Editing a minibinder against a MerR family regulator

The target is a MerR family DNA-binding transcriptional regulator from Micromonosporaceae.

Target sequence: MDISTEERGLSVGEAAARVGLTTYTLRWYEQEGLVAPVGRDSAGRRRYTESDVNWLVLLTRLRRTGMPVRDMRRYAELARLGDRTLGARRALFEAHRARVLARMAELTEDLEVLDHKIDIYRRAEEEQA

Starting binder sequence: PSIPERILEEAEKVIEAKFKELDKPKAVVRKAIAIAREEVNKTGSETARRILEALEAIEGVIYRKQMRLLEIYNELVRIVKEAQ

This is the structural model for those sequences.
């Protein structure tokens, strides 16, 4: 059995490729406390576990929703403390969900303006025919 | 290196330079946040709370710039890989 794959984990390059990021981004995430310090092998090289990779995927999704870095860092801190922070983690996501919904409502209103303008020009074109 | 790889190397230099420019203001605002947070904790001052909120907004601007630079760099790497 090749134990090196399961026990060795992924290099920083392999992890970056897996999640569609750069090694520069992964190093920045570590610097900013968005990920726990990644384990290192005997040569001192970073070794990403599957759990580390799953965490990176989650961070990518949270970033896409516009979650502030301060909140992502707080989430990372809470997650490392285990099950005693489940309520705090839920509350953090509930607050962010509300912000996302508020932004969606704004976009919906803006879309109505666009639809109106589109309709105006469609009618004007039809009157020229 | 190929022309796309040489362009990518120059883009990385730009990104690193911009991150370095942001390090000092980030450190300054984080220190100011710590001071403001301690004042809020000690006194409950509404003025201190409003200042804290503003400093956190400034920190947010700095982080959004850093995240945007990383997104652009990531896209450039993808483009170069696809060209090969």

Every structure and binding outcome here is a computed prediction, with no experimental measurement behind it.

The first design applies R30S, M67W, L70V and N74L to the starting binder, the initial template for edits. Binder R30 lies near target R73, M67 touches target W28, R63 and V69, L70 touches target Y24, T25 and W28, and N74 meets the target's G20–T22 loop. Which way does predicted affinity move? Sharply downward. No reliable bound arrangement emerges. Resizing two hydrophobic contact residues may spoil the fit, but no edit can be singled out.

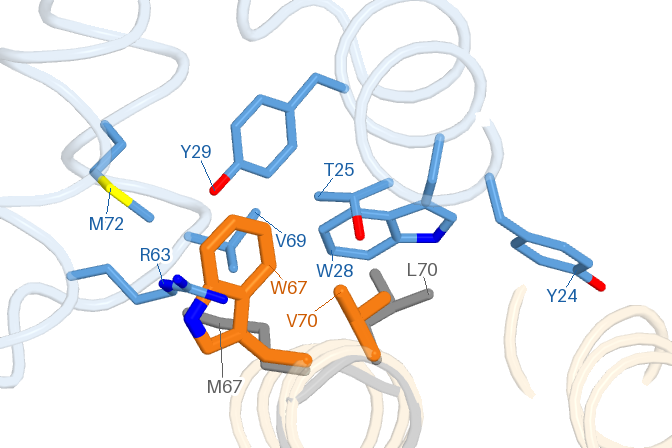
M67W and L70V, overlaid on the template's pose near target Y24, W28 and V69, with old side chains gray, new ones orange and target residues blue. Dashes in these pictures mark polar contacts in a single prediction; only those that persist from model to model count as bonds in the text.

Binder L70, on the second helix, rests against target Y24, T25 and W28. Should we expect L70F alone to leave binding intact or change it? Change it, much for the worse, in the prediction. The binder cannot be placed with confidence, which suggests that this pocket has no room for a rigid aromatic ring.

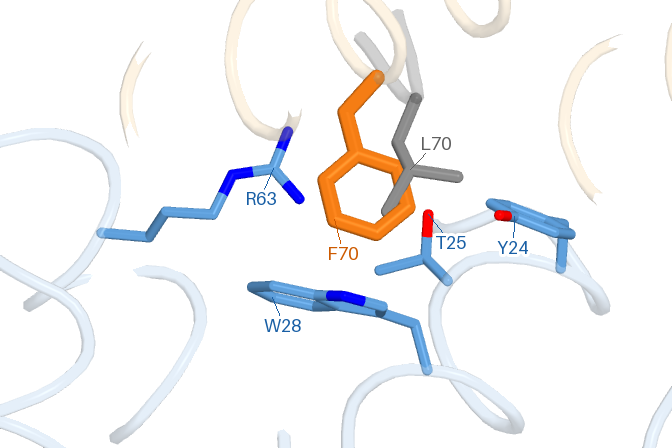
L70F beside target Y24, T25 and W28.

Binder Y63 touches target W28, E32 and V69 and hydrogen-bonds to E32 and R73. Suppose you are considering ordering the Y63L design: does it bind better or worse than the template? Better, by prediction, and it becomes the template. Leucine lies against target E32 and V69 without those hydrogen bonds. Meanwhile binder E59 gains a salt bridge to target R73, and binder M67 reaches target Y29. The smaller side chain may let the helix settle more snugly.

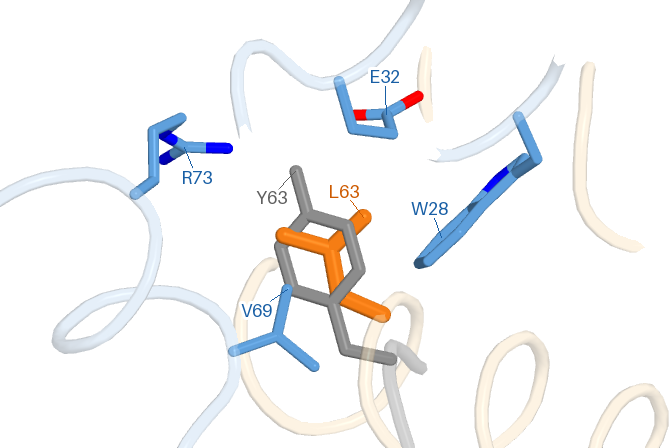
Y63L among target W28, E32, V69 and R73.

On the first helix, binder R30 now forms a salt bridge with target E32, while lying near the positive target R73. In which direction does R30E move predicted affinity? Downward. The bridge gives way to two neighboring negative charges, and binder R78 loses a hydrogen bond to the backbone of target G20. Repulsion from E32 probably outweighs any relief near R73.

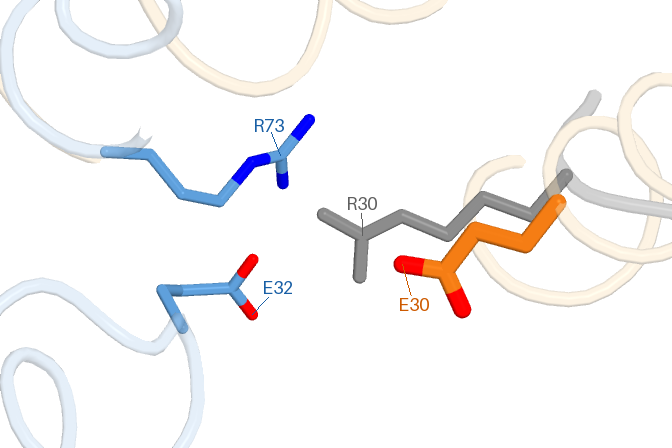
R30E near target E32 and R73.

The next design combines R30Y, E56D, L70M and E71R. Binder R30, E56 and E71 pair with target E32, R70 and R63 respectively, and L70 sits against target Y24, T25 and W28. Should binding hold or change? It is predicted to change greatly for the worse. There is no dependable complex to inspect, though placing arginine opposite target R63 is one plausible cause among several.

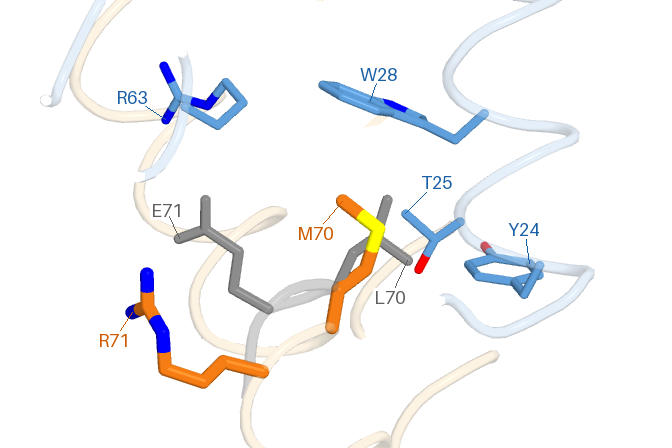
L70M and E71R with target Y24, T25, W28 and R63.

Binder F19 leans on the rings of target Y24 and W28. If you ordered the F19M design, would it bind better or worse than the template? Better; predicted binding improves, and the edit is carried forward. Methionine keeps both contacts, while binder E16 and Y73 now also reach target Y24. A flexible chain may fit these rings more easily and let its neighbors approach.

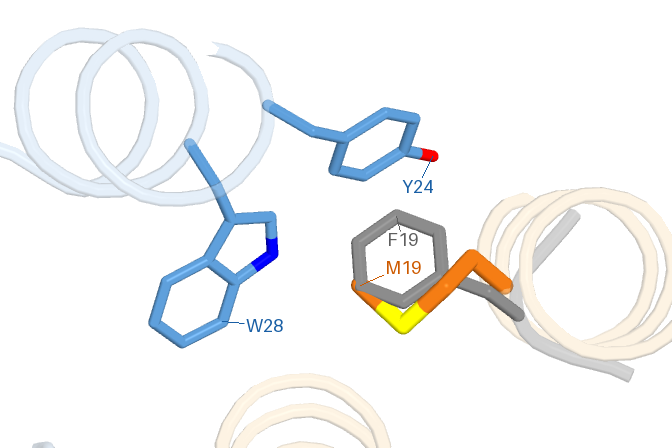
F19M against target Y24 and W28.

Binder M19 and L70 share target Y24 and W28, E56 pairs with target R70, and Y73 covers target T22 and Y24. Where does predicted affinity go with M19V, E56Q, L70S and Y73S together? Far downward. Valine and the serine at 70 both miss target W28, although that serine hydrogen-bonds to target T25. Glutamine gives up the salt bridge, and binder S73 only grazes target T22. The combined loss of hydrophobic cover is a likely cause.

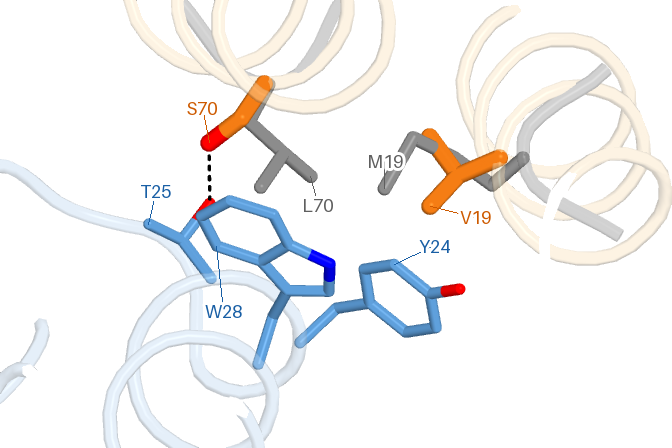
L70S and M19V around target Y24, T25 and W28.

Binder M67 nestles among target W28, Y29, R63 and V69. Should we expect M67Q to preserve binding or alter it? Alter it, with a large predicted loss. Glutamine retains target R63 and V69 but leaves both aromatic rings, and binder L63 also slips off W28. Since the two side chains are similar in length, the likely trouble is a polar amide in a greasy pocket.

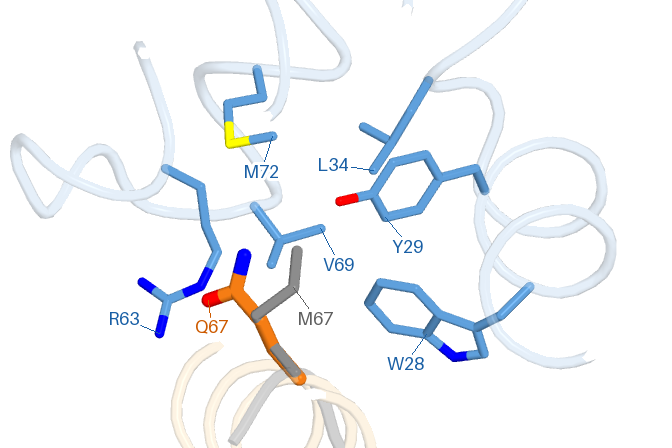
M67Q among target W28, Y29, R63 and V69.

Binder D23 only brushes target Q31. Would an order for D23L bring a better or worse binder than the template? Worse; modelled binding drops. Leucine finds no lasting partner, binder E16 loses target Y24, and binder L70 loses target T25. The contacts at position 23 itself do not explain this result.

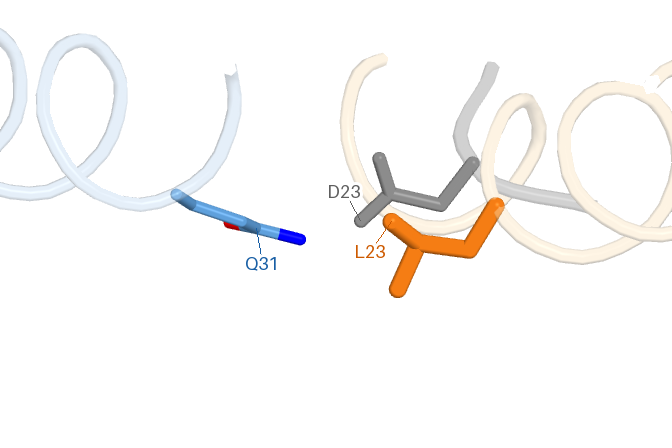
D23L near target Q31.

Binder K26 pairs with target E32, Y73 touches target T22 and Y24, N74 hydrogen-bonds to target T22 and T25, and R78 has no stable partner. Which way do K26S, Y73H, N74Q and R78E move predicted affinity? Downward. Serine loses the salt bridge, histidine keeps only T22, and glutamate remains unengaged. Glutamine still bonds to T25 but no longer to T22, perhaps because it is too long. Any of these losses could contribute.

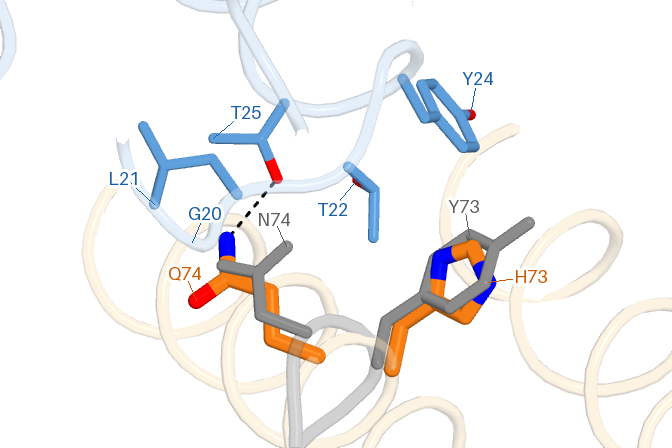
N74Q and Y73H beside target L21, T22, Y24 and T25.

Another design carries E56W, R68W, Y73L and N74S. Binder E56 pairs with target R70, R68 has no regular contact, and Y73 and N74 hold the region around target T22. Will binding stay intact or change? Change, and the prediction is far worse. Binder W56 touches R70 without a salt bridge, W68 finds no partner, and L73 keeps only T22. Serine seems too short to maintain the hydrogen bonds at 74, though its share of the loss is unknown.

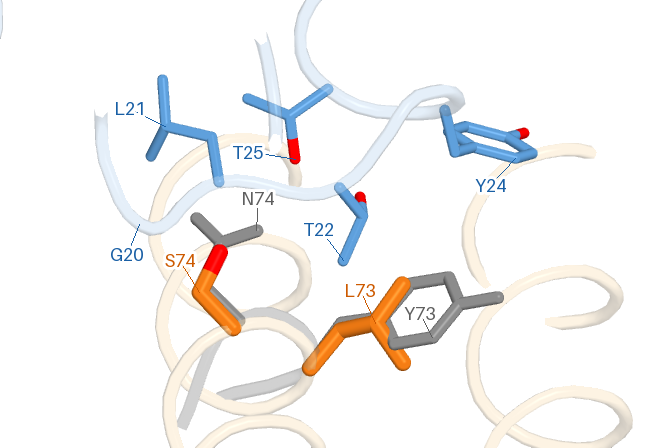
N74S and Y73L beside target G20, L21, T22 and Y24.

Binder E16 touches target Y24, K31 makes no consistent contact, R64 skims target R63, and N74 bonds to target T22 and T25. If you are weighing a design with E16I, K31E, R64E and N74D, does it bind better or worse than the template? Better, as computed, and all four edits enter the template. Binder E64 forms a salt bridge with target R63, touches P68 and hydrogen-bonds to the backbone of V69. Binder D74 preserves the asparagine's contacts, I16 stays on target Y24, and E31 remains free. The charge reversal at 64 is an attractive explanation, but no design isolates it.

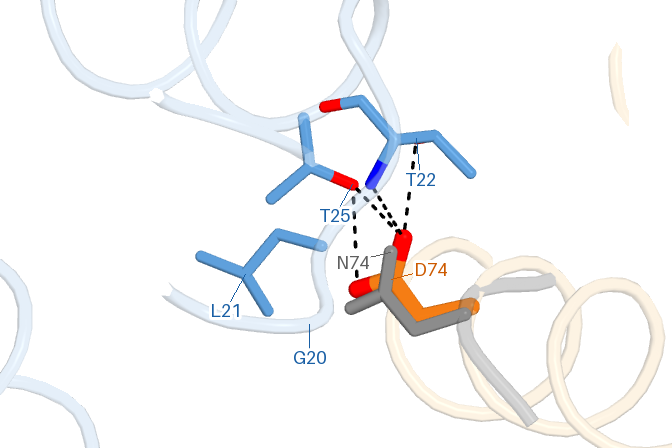
N74D with target G20, L21, T22 and T25.

Binder I16 touches target Y24, E59 bridges target R70 and R73, L63 contacts target W28, E32 and V69, and R78 again bonds to target G20. In which direction do I16L, E59L, L63R and R78A take predicted affinity? Downward. Binder L16 keeps its contact, but L59 and A78 lose theirs. The new arginine pairs with target E32, yet leaves W28 and approaches the positive R73. Poorer charge matching may account for the drop.

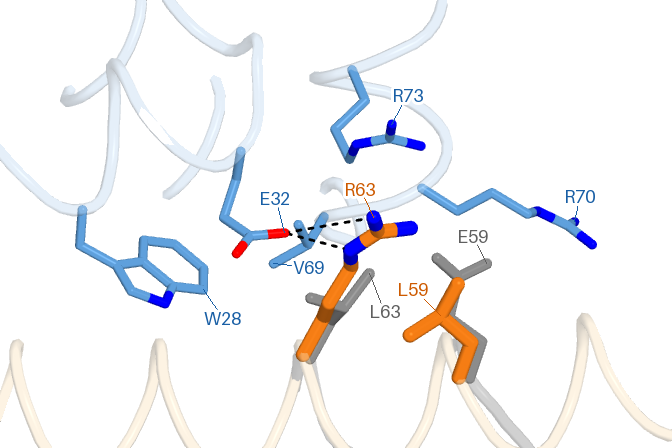
L63R and E59L near target W28, E32, R70 and R73.

Binder E71 makes a salt bridge with target R63. Should we expect E71F to leave binding as it is, or change it? Change it, for the worse, according to the prediction. Phenylalanine finds nothing to settle against. Binder Y73 regains target Y24, but that apparently cannot offset trading a charge pair for an unpartnered hydrophobic ring.

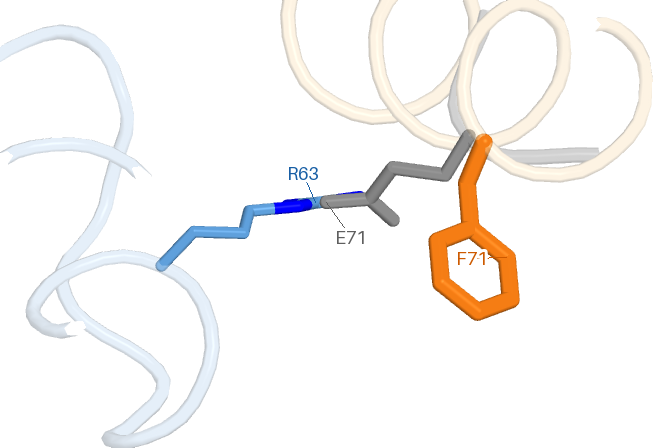
E71F near target R63.

Binder L70 now touches target Y24 and W28. Would the L70T design, if ordered, bind better or worse than the template? Neither; predicted binding is about the same, and the template keeps leucine. Threonine contacts both rings as well as target T25, while binder L63 loses W28 and binder Y73 gains Y24. The pocket seems to accept a compact side chain that still reaches its walls.

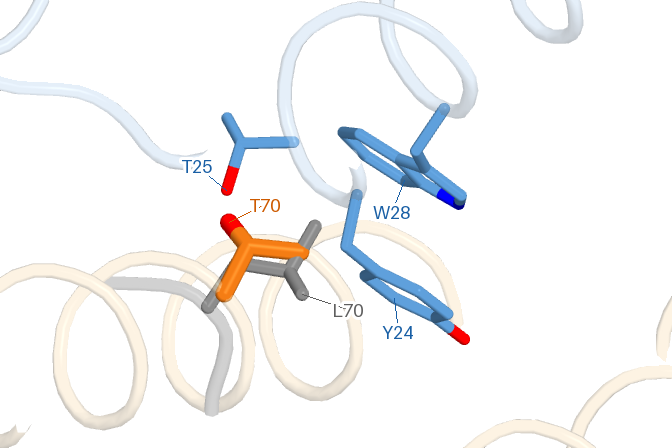
L70T against target Y24, T25 and W28.

Binder E71 still pairs with target R63. Which way does predicted affinity move with E71Q? Nowhere; it stays roughly put, and the template is unchanged. Glutamine hardly reaches R63, and binder Y73 again picks up target Y24. The salt bridge therefore looks dispensable, perhaps because binder E64 also pairs with R63. Phenylalanine's penalty more likely comes from its bulk or hydrophobicity than from the missing charge.

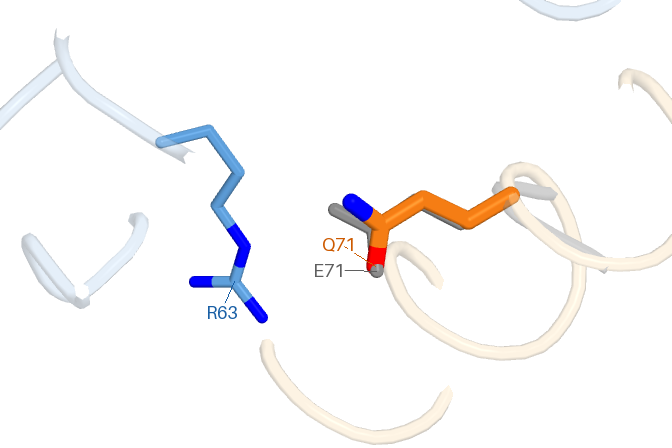
E71Q near target R63.

The best design overall carries E16I, F19M, K31E, Y63L, R64E and N74D. Its interface is modelled with confidence, and it is predicted to bind far better than the starting binder.

Final sequence: PSIPERILEEAEKVIIAKMKELDKPKAVVREAIAIAREEVNKTGSETARRILEALEAIEGVILEKQMRLLEIYDELVRIVKEAQ

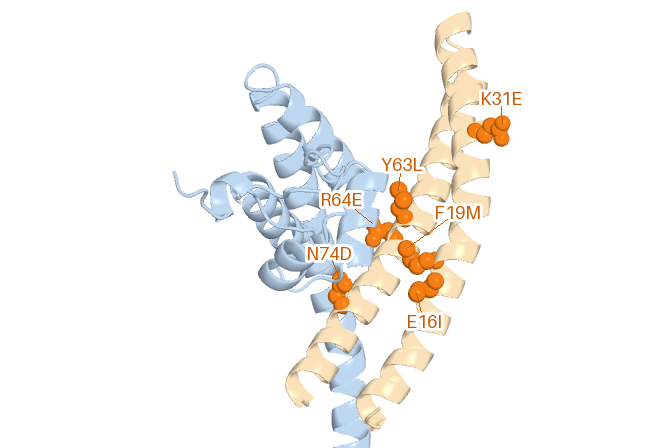
The final complex, with the target pale blue, the binder pale orange and side chains that differ from the start as orange spheres.

Against this target, the predictions favor moderately sized hydrophobic side chains over the patch formed by target Y24, W28, Y29 and V69. On the binder, that means methionine at 19 and 67, leucine at 63, and leucine at 70, where threonine does about as well. Aromatic rings at 19, 63 and 70 fare worse, and glutamine at 67 is very costly.

Around that core, the predictions favor matched charges: binder K26 and R30 facing target E32, binder E59 facing target R70 and R73, and binder E64 facing target R63. Binder position 71 accepts glutamate or glutamine. At the target's G20–T22 loop, the favored designs keep aspartate or asparagine at binder 74 for hydrogen bonding, with binder Y73 and V77 against T22. Apart from positions 30 and 71, these outer preferences rest on modelled contacts and combined edits, so they are less certain. The predictions argue against glutamate at binder 30, against hydrophobic residues at 23 and 71 that find nothing to cover, and against shrinking several contact residues at once.